# Side-chain swaps in an antibody Fv modelled against a DUF4160 protein

An arginine on a helix near the C-terminus was the most distinctive residue of the site on the target, a DUF4160 domain-containing protein from Anaerovibrio. Both chains of the starting antibody Fv met there, the heavy chain covering the helix and the light chain reaching the N-terminal strand. All structures and binding effects described here were computed, so they are plausible estimates and not measurements.

Target sequence: MPTVIKLGAYTIFIWTNDHEPVHVHVCKGSPHENATKIMVPADGSPYVEHNKDKIPNKDMKTILRWIAQNKGRIYLMWYRIHQD

Starting design: VH: EVKLHQSGAELVNPGASVKISCKAPGYTSTYYVMEWVKQRPGHGLEWIGEILVQKGITNYNEKFKDKATFTADTSSNTAYMQLSSLTSDDSAVYYCAKNISQYWGQGTTVTVSS VL: DIELTQSPSSMYASLGERVTITCKASQDANLALNWFQQKPGKSPKTLIYHTTTLADGVPSRFSGSGSGQDYSLIISSLEFEDMGIYYCLQESYPHLTFGGGTKLELK

Here is the predicted structure of the unmutated complex.
């Protein structure tokens, strides 16, 4: 069951069955298995693990900036979702 | 059935502050999120916000950002919510919940005297 | 913030009746919708999380369904112990919101 953050036309989401390290997925439209994967380390900048959804570079920079500015909320959502 | 233990009922004057505690048994090294919920008679359940206990990261419902302040003491597995500038609208039962899908505290009744 | 509208706000139903409670979101809740039951003087109890997943110890007469903006809680055959107030909650967005509640009473 995915949990979703909307950023313009993009959906940033976390799968309920994912594991550390902390990461998010990004797609246009509805969540799907081949969504782009972005790693969100506690120390350091977010980075693209893979871009299977082929997000254009300009949009990717905007998404990475948003993630970097919102790491606290992402970590809250991650640990709210992935519980004992 | 209740695994979180909240502090007891509070009767307080308007304009004062109150601090509600919520103790979670058995959580010493695992990151977890504590949720806070308000229930007034006739108003149902309202989400106040949440705290990632071990990191102190908070997320507030905009409606409560100037009313509630969350803190935590990791060593005692206790989360706190302080309510400030109390009015009669703050009279309610307040719940904490860990993993809002499973574990709830027993509730803390706050009554603001008129 | 996303708003949740529950319907009906209250209802009467008979033992054995099939009961349906709805929760409509102001935008796509992306299947991140939970259902709670609250009995008088008690804390809420989780029934359904992630739209369809039954919480541990919840009777199989409870089920959830929905997608997008439209979600439902279904009680296939109402029992006396099912009286109380039912709430939906969305956790699809950084801010969580509850529905207004549905009071279920026996005829």

Binder residues carry the prefix H: (heavy chain) or L: (light chain), and target residues, such as that arginine, R80, carry none. Numbering is sequential along each chain and follows no antibody scheme. Each mutant was compared with the parent sequence, the best design at that point.

## H:Y27R/L:T51P

Neither H:Y27 in CDR-H1 nor L:T51 in CDR-L2 had steady contact with the target. The swaps were predicted to be harmless but were not kept. H:R27 only grazed D84 and L:P51 made no lasting contact, which probably explained the indifference.

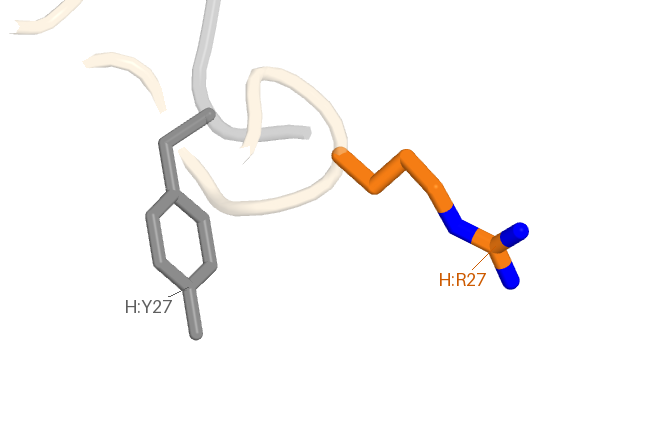
H:Y27R, with the old binder laid onto the new pose and no target residue near enough to draw; close-ups show old side chains gray, new ones orange and target residues blue. In every panel, a dashed line is a polar contact in that particular model; only those that persist from model to model count as bonds in the text.

## H:L52G/H:I57V

In CDR-H2, H:L52 lay against Y75, L76 and Y79 of the helix, and H:I57 against G72 and L76. Computed binding went down sharply, and no reliable pose emerged. Both swaps removed nonpolar surface, presumably uncovering the helix, but their effects could not be separated.

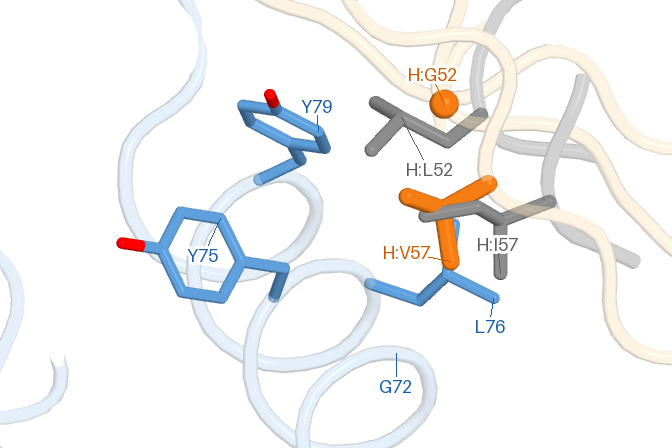
H:L52G/H:I57V beside target G72, Y75, L76 and Y79.

## H:Y27V/H:L52R

This mutant replaced the noncontacting H:Y27 with valine and the helix-facing H:L52 with arginine. It came out far behind in the prediction and could not be placed with confidence. A charge was probably a poor match for the hydrophobic patch of Y75, L76 and Y79.

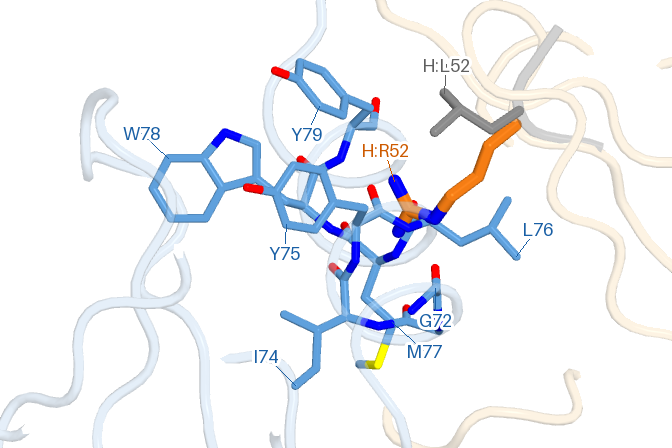
H:L52R laid onto the parent's pose, with target residues G72 through Y79.

## H:L52I

The leucine touching Y75, L76 and Y79 was exchanged for its isomer. This swap alone was predicted to destabilize the complex severely, leaving the pose uncertain. Isoleucine matches leucine in size and hydrophobicity but branches closer to the backbone, so shape apparently mattered here.

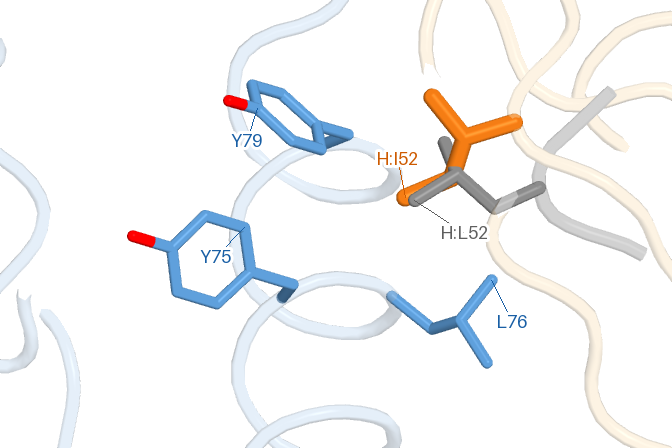
H:L52I with target Y75, L76 and Y79.

## H:Y27L/H:Y31I/H:L52K/H:N99V

H:Y31 in CDR-H1 rested on Y79 beside H:L52, H:N99 in CDR-H3 brushed Q83, and H:Y27 had no steady partner. Computed binding fell steeply, with no trustworthy pose. Losing H:L52 could have been enough, although the other swaps may have contributed.

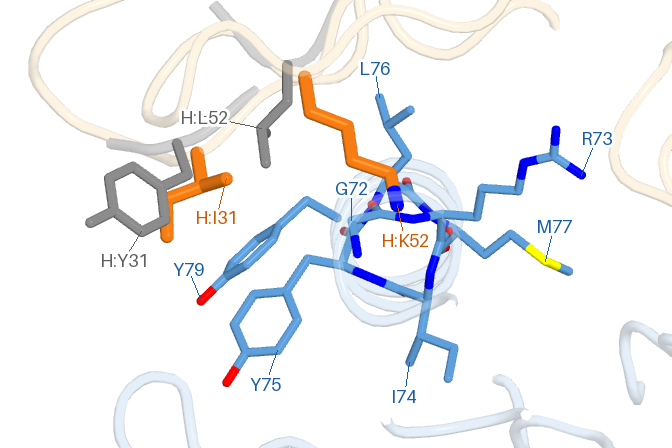
H:L52K and H:Y31I laid onto the parent's pose, near target G72, Y75, L76 and Y79.

## H:L52Q

Glutamine put a neutral, polar side chain where leucine had met Y75, L76 and Y79. The swap was predicted to be very harmful, and no dependable pose was found. An amide probably could not reproduce leucine's close nonpolar fit, which smaller, charged and differently branched residues had also seemed to miss.

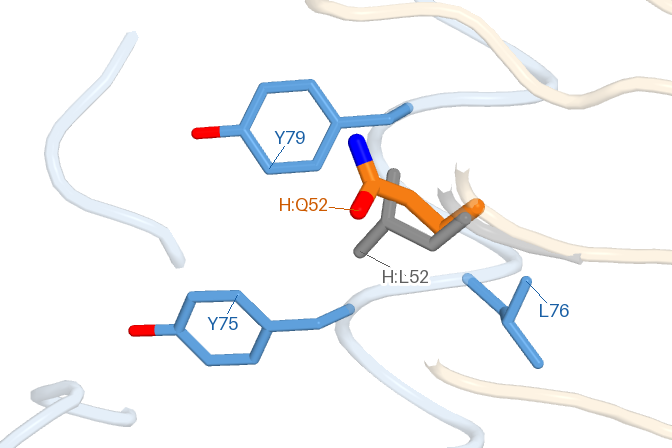
H:L52Q laid onto the parent's pose, with target Y75, L76 and Y79.

## H:Y31W/L:L31V/L:Y93R/L:L96Y

H:Y31 contacted Y79 and L:L31 in CDR-L1 contacted M1. In CDR-L3, L:Y93 skimmed V4 and R80, and L:L96 leaned on R80. The mutant came out behind in the prediction.

H:W31 added Y75, L:V31 kept M1, and L:Y96 gained a hydrogen bond to R80. However, L:R93 had no steady contact, L:S92 lost its backbone hydrogen bond with V4, and L:P94 left I5. Loosening CDR-L3 from the strand may have outweighed the gains.

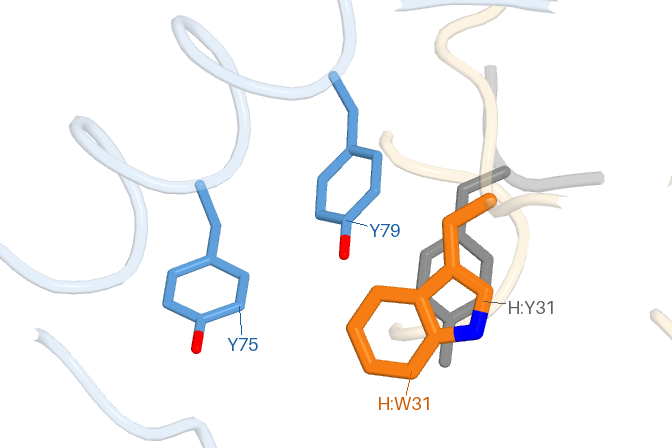
H:Y31W beside target Y75 and Y79.

## H:I57V/L:A32L

H:I57 sat against G72 and L76, while L:A32 in CDR-L1 scarcely reached M1 and P2. Computed binding went up, and this mutant became the parent sequence.

L:L32 nestled against M1, P2, T3 and T16, whereas H:V57 kept only G72. Contacts of L:N30 with V4 and L:P94 with I5 were lost. Leucine probably filled space that alanine had left empty, although neither swap was tested alone.

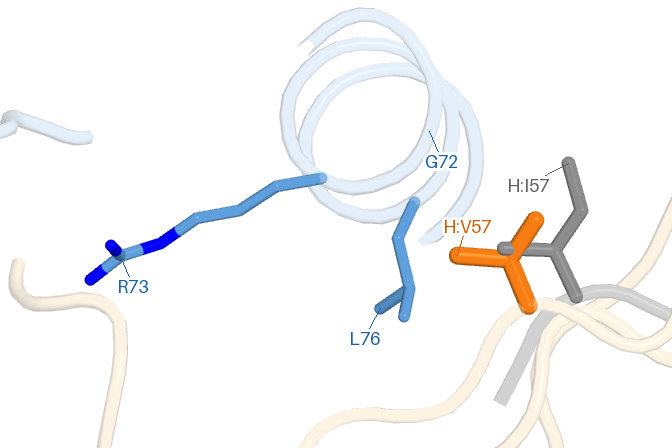
H:I57V with target G72, R73 and L76.

## L:L32Y

Tyrosine replaced the new leucine that touched M1, P2, T3 and T16. The prediction put this mutant far behind. L:Y32 hydrogen-bonded to the M1 backbone but lost T3, and L:N30 lost P2. New contacts from H:N59 to L76 and L:P94 to R80 did not compensate. The ring was probably too bulky for a space that suited leucine.

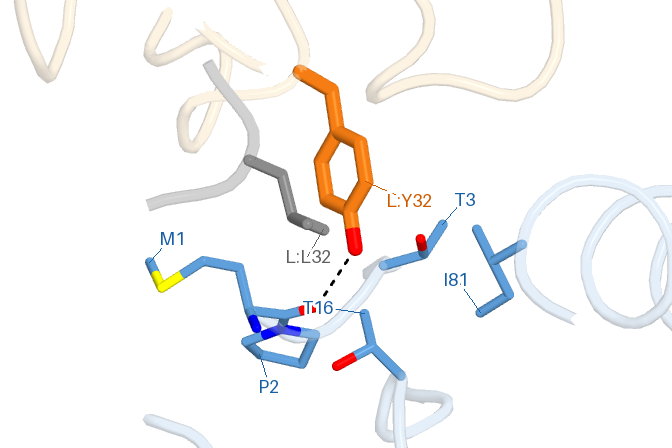
L:L32Y among target M1, P2, T3, T16 and I81.

## L:Q27D/L:H50V

L:Q27 in CDR-L1 had no stable contact, and L:H50 in CDR-L2 lay against M1. Together the swaps were predicted to destabilize the complex greatly, and the pose became unreliable. Removing the histidine ring from M1 was the likelier cause, though it was not isolated.

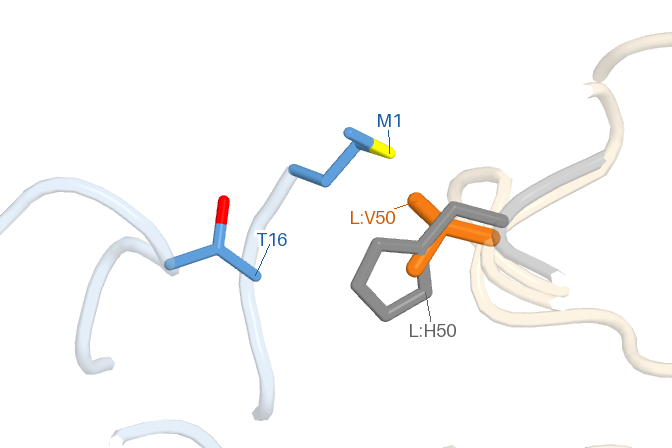
L:H50V laid onto the parent's pose, with target M1 and T16.

## L:P94E

L:P94 in CDR-L3 touched R73 but could not pair with its charge. Glutamate was predicted to be helpful and was carried forward. L:E94 formed a salt bridge with R73 and a backbone hydrogen bond to R80, while L:E91 gained a backbone hydrogen bond to T3. Charge pairing probably contributed, and removing proline may also have let the loop settle.

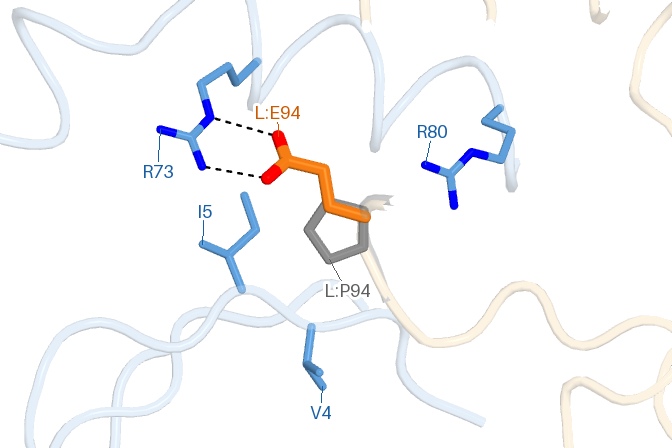
L:P94E with target V4, I5, R73 and R80.

## H:T30Q/H:N99K/L:L31F/L:Y93F

In the parent sequence, H:T30 hydrogen-bonded to D84, and H:N99 lightly touched Y79, R80 and Q83. L:L31 met M1, while L:Y93 met V4 and made a backbone hydrogen bond to R80. With these swaps, computed binding went down.

H:K99 engaged Q83 and D84, and L:F31 kept M1. However, H:Q30 lost D84, L:F93 lost V4, H:Q102 lost Q83, and L:L32 lost M1 and P2. The larger L:F31 may have displaced its neighbor, but no single swap could be blamed.

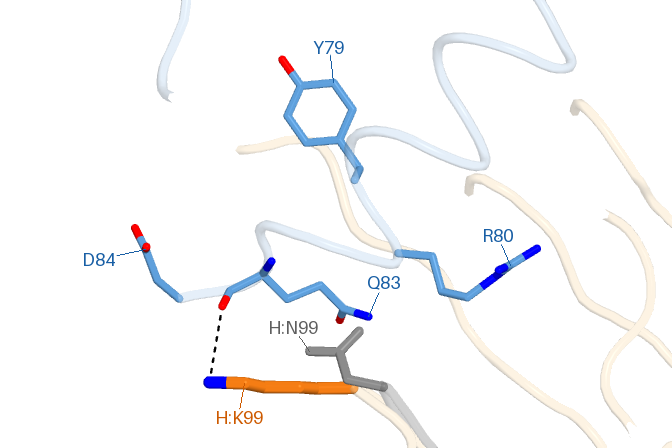
H:N99K near target Y79, R80, Q83 and D84.

## H:E50A/H:K55Y/L:N30Y/L:T53N

H:E50 in CDR-H2 contacted L76 and formed a salt bridge with R80, and L:N30 touched P2. H:K55 and L:T53 had no steady partners. The combination came out ahead in the prediction and became the parent sequence.

H:A50 kept L76, while H:E35 in CDR-H1 took over the salt bridge. H:Y55 reached Y75, L:Y30 spread over P2, V4 and P31, and L:N53 remained free. Hydrogen bonds from L:S92 to P2 and L:Y93 to R80 disappeared, as did the H:Q102 contact with Q83. Added aromatic packing, with R80 still paired, plausibly explained the joint gain.

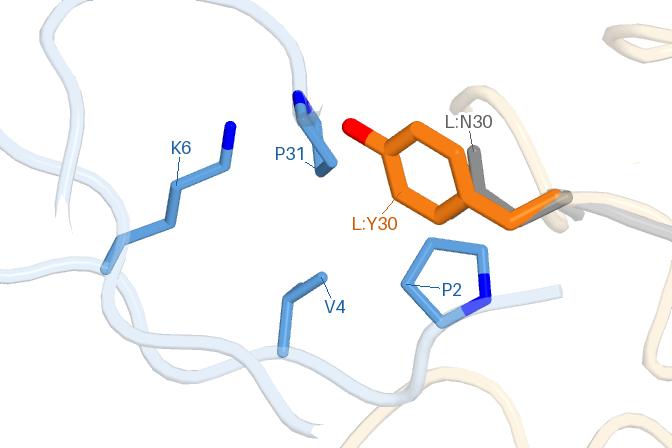
L:N30Y with target P2, V4, K6 and P31.

## H:E35D/H:T58L/H:N99D/L:Y93E

H:E35 paired with R80, H:T58 grazed L76, H:N99 held Q83 through packing and a backbone hydrogen bond, and L:Y93 covered V4. These swaps were predicted to be strongly harmful.

H:D35 kept the salt bridge, but H:L58 made no steady contact, H:D99 lost the hydrogen bond, and L:E93 only brushed T3 and V4. L:E94 packed closer to R73 while losing I5 and its bond to R80. Weaker CDR-L3 packing, perhaps with repulsion among neighboring glutamates, was a possible cause.

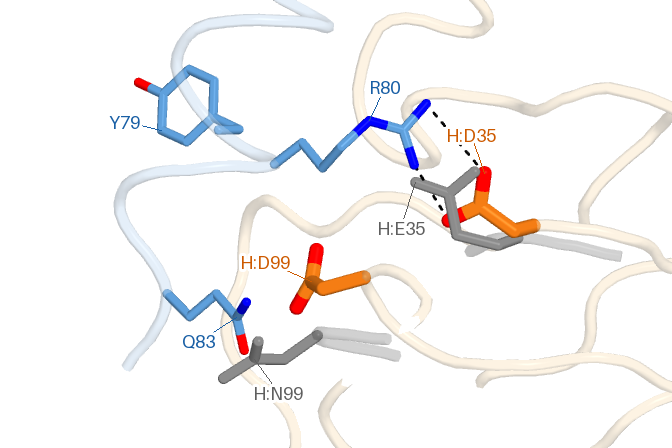
H:N99D and H:E35D with target Y79, R80 and Q83.

## H:Y31F

This swap removed the hydroxyl from the ring resting on Y79. Computed binding was essentially unchanged, and the parent sequence was retained. H:F31 still met Y79, suggesting that the ring supplied the contact and the hydroxyl added little.

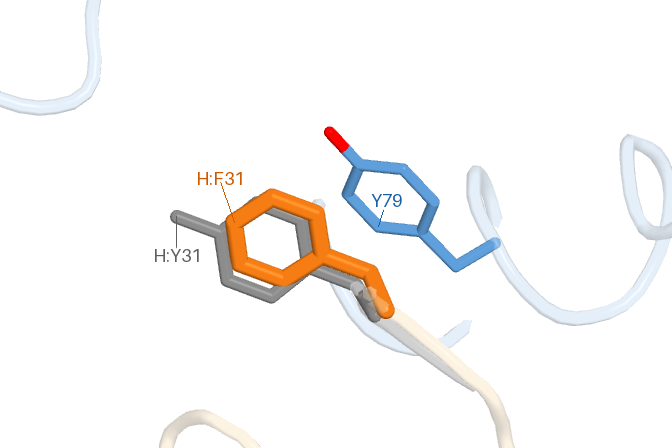
H:Y31F beside target Y79.

## H:Y31F/H:E35R/L:Y30W/L:S92I

H:Y31 touched Y79, H:E35 paired with R80, L:Y30 covered P2, V4 and P31, and L:S92 made backbone hydrogen bonds with T3 and V4. A large drop in computed binding followed.

H:F31 kept Y79, but H:R35 lost R80, L:W30 retained only P31, and L:I92 traded its hydrogen bonds for contact with P2. H:A50 left L76, although L:E91 and L:Y93 gained backbone hydrogen bonds to R80. Since H:Y31F alone had been neutral, charge reversal beside R80 and disruption along the strand were the likely causes.

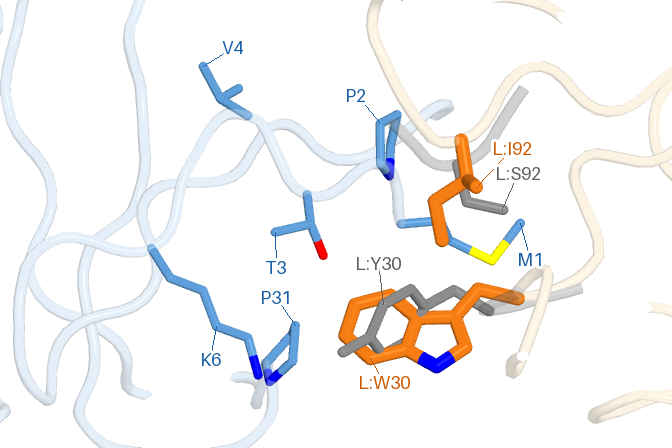
L:Y30W and L:S92I with target M1, P2, T3, V4, K6 and P31.

## The best design and what the predictions favored

The best design carried H:E50A/H:K55Y/H:I57V/L:N30Y/L:A32L/L:T53N/L:P94E. It came out far ahead of the starting design in the prediction, with a confidently modelled interface.

Final design: VH: EVKLHQSGAELVNPGASVKISCKAPGYTSTYYVMEWVKQRPGHGLEWIGAILVQYGVTNYNEKFKDKATFTADTSSNTAYMQLSSLTSDDSAVYYCAKNISQYWGQGTTVTVSS VL: DIELTQSPSSMYASLGERVTITCKASQDAYLLLNWFQQKPGKSPKTLIYHTTNLADGVPSRFSGSGSGQDYSLIISSLEFEDMGIYYCLQESYEHLTFGGGTKLELK

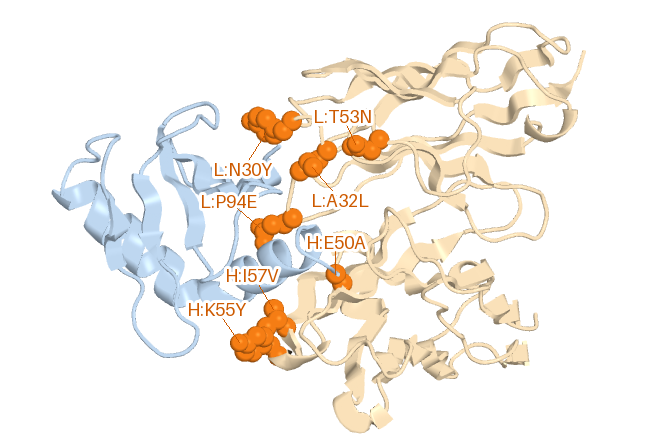
The whole final complex, with the target pale blue, the binder pale orange and side chains that differ from the start as orange spheres.

On the helix, the predictions favored closely fitted nonpolar cover for Y75, L76 and Y79. Leucine at H:52 was the clearest requirement, flanked by H:V33, H:V57, H:Y55 and either tyrosine or phenylalanine at H:31. Both target arginines had acidic partners, L:E94 for R73 and H:E35 for R80, with L:L96 also against R80 and H:N99 holding nearby Q83.

At the target's N-terminus, the predictions favored a medium-sized aliphatic residue at L:32, with L:L31 and L:H50 around M1. They also favored tyrosines at L:30 and L:93 over V4 and intact backbone pairing through L:S92, although the evidence beyond L:32 came from combined swaps.

The changes to avoid were replacing H:L52 and enlarging L:L32 to tyrosine and, less certainly, removing L:H50, placing a positive charge at H:35 or putting either charge at L:93. In these predictions, new hydrogen bonds did not rescue mutants that loosened the light chain's hold on the strand.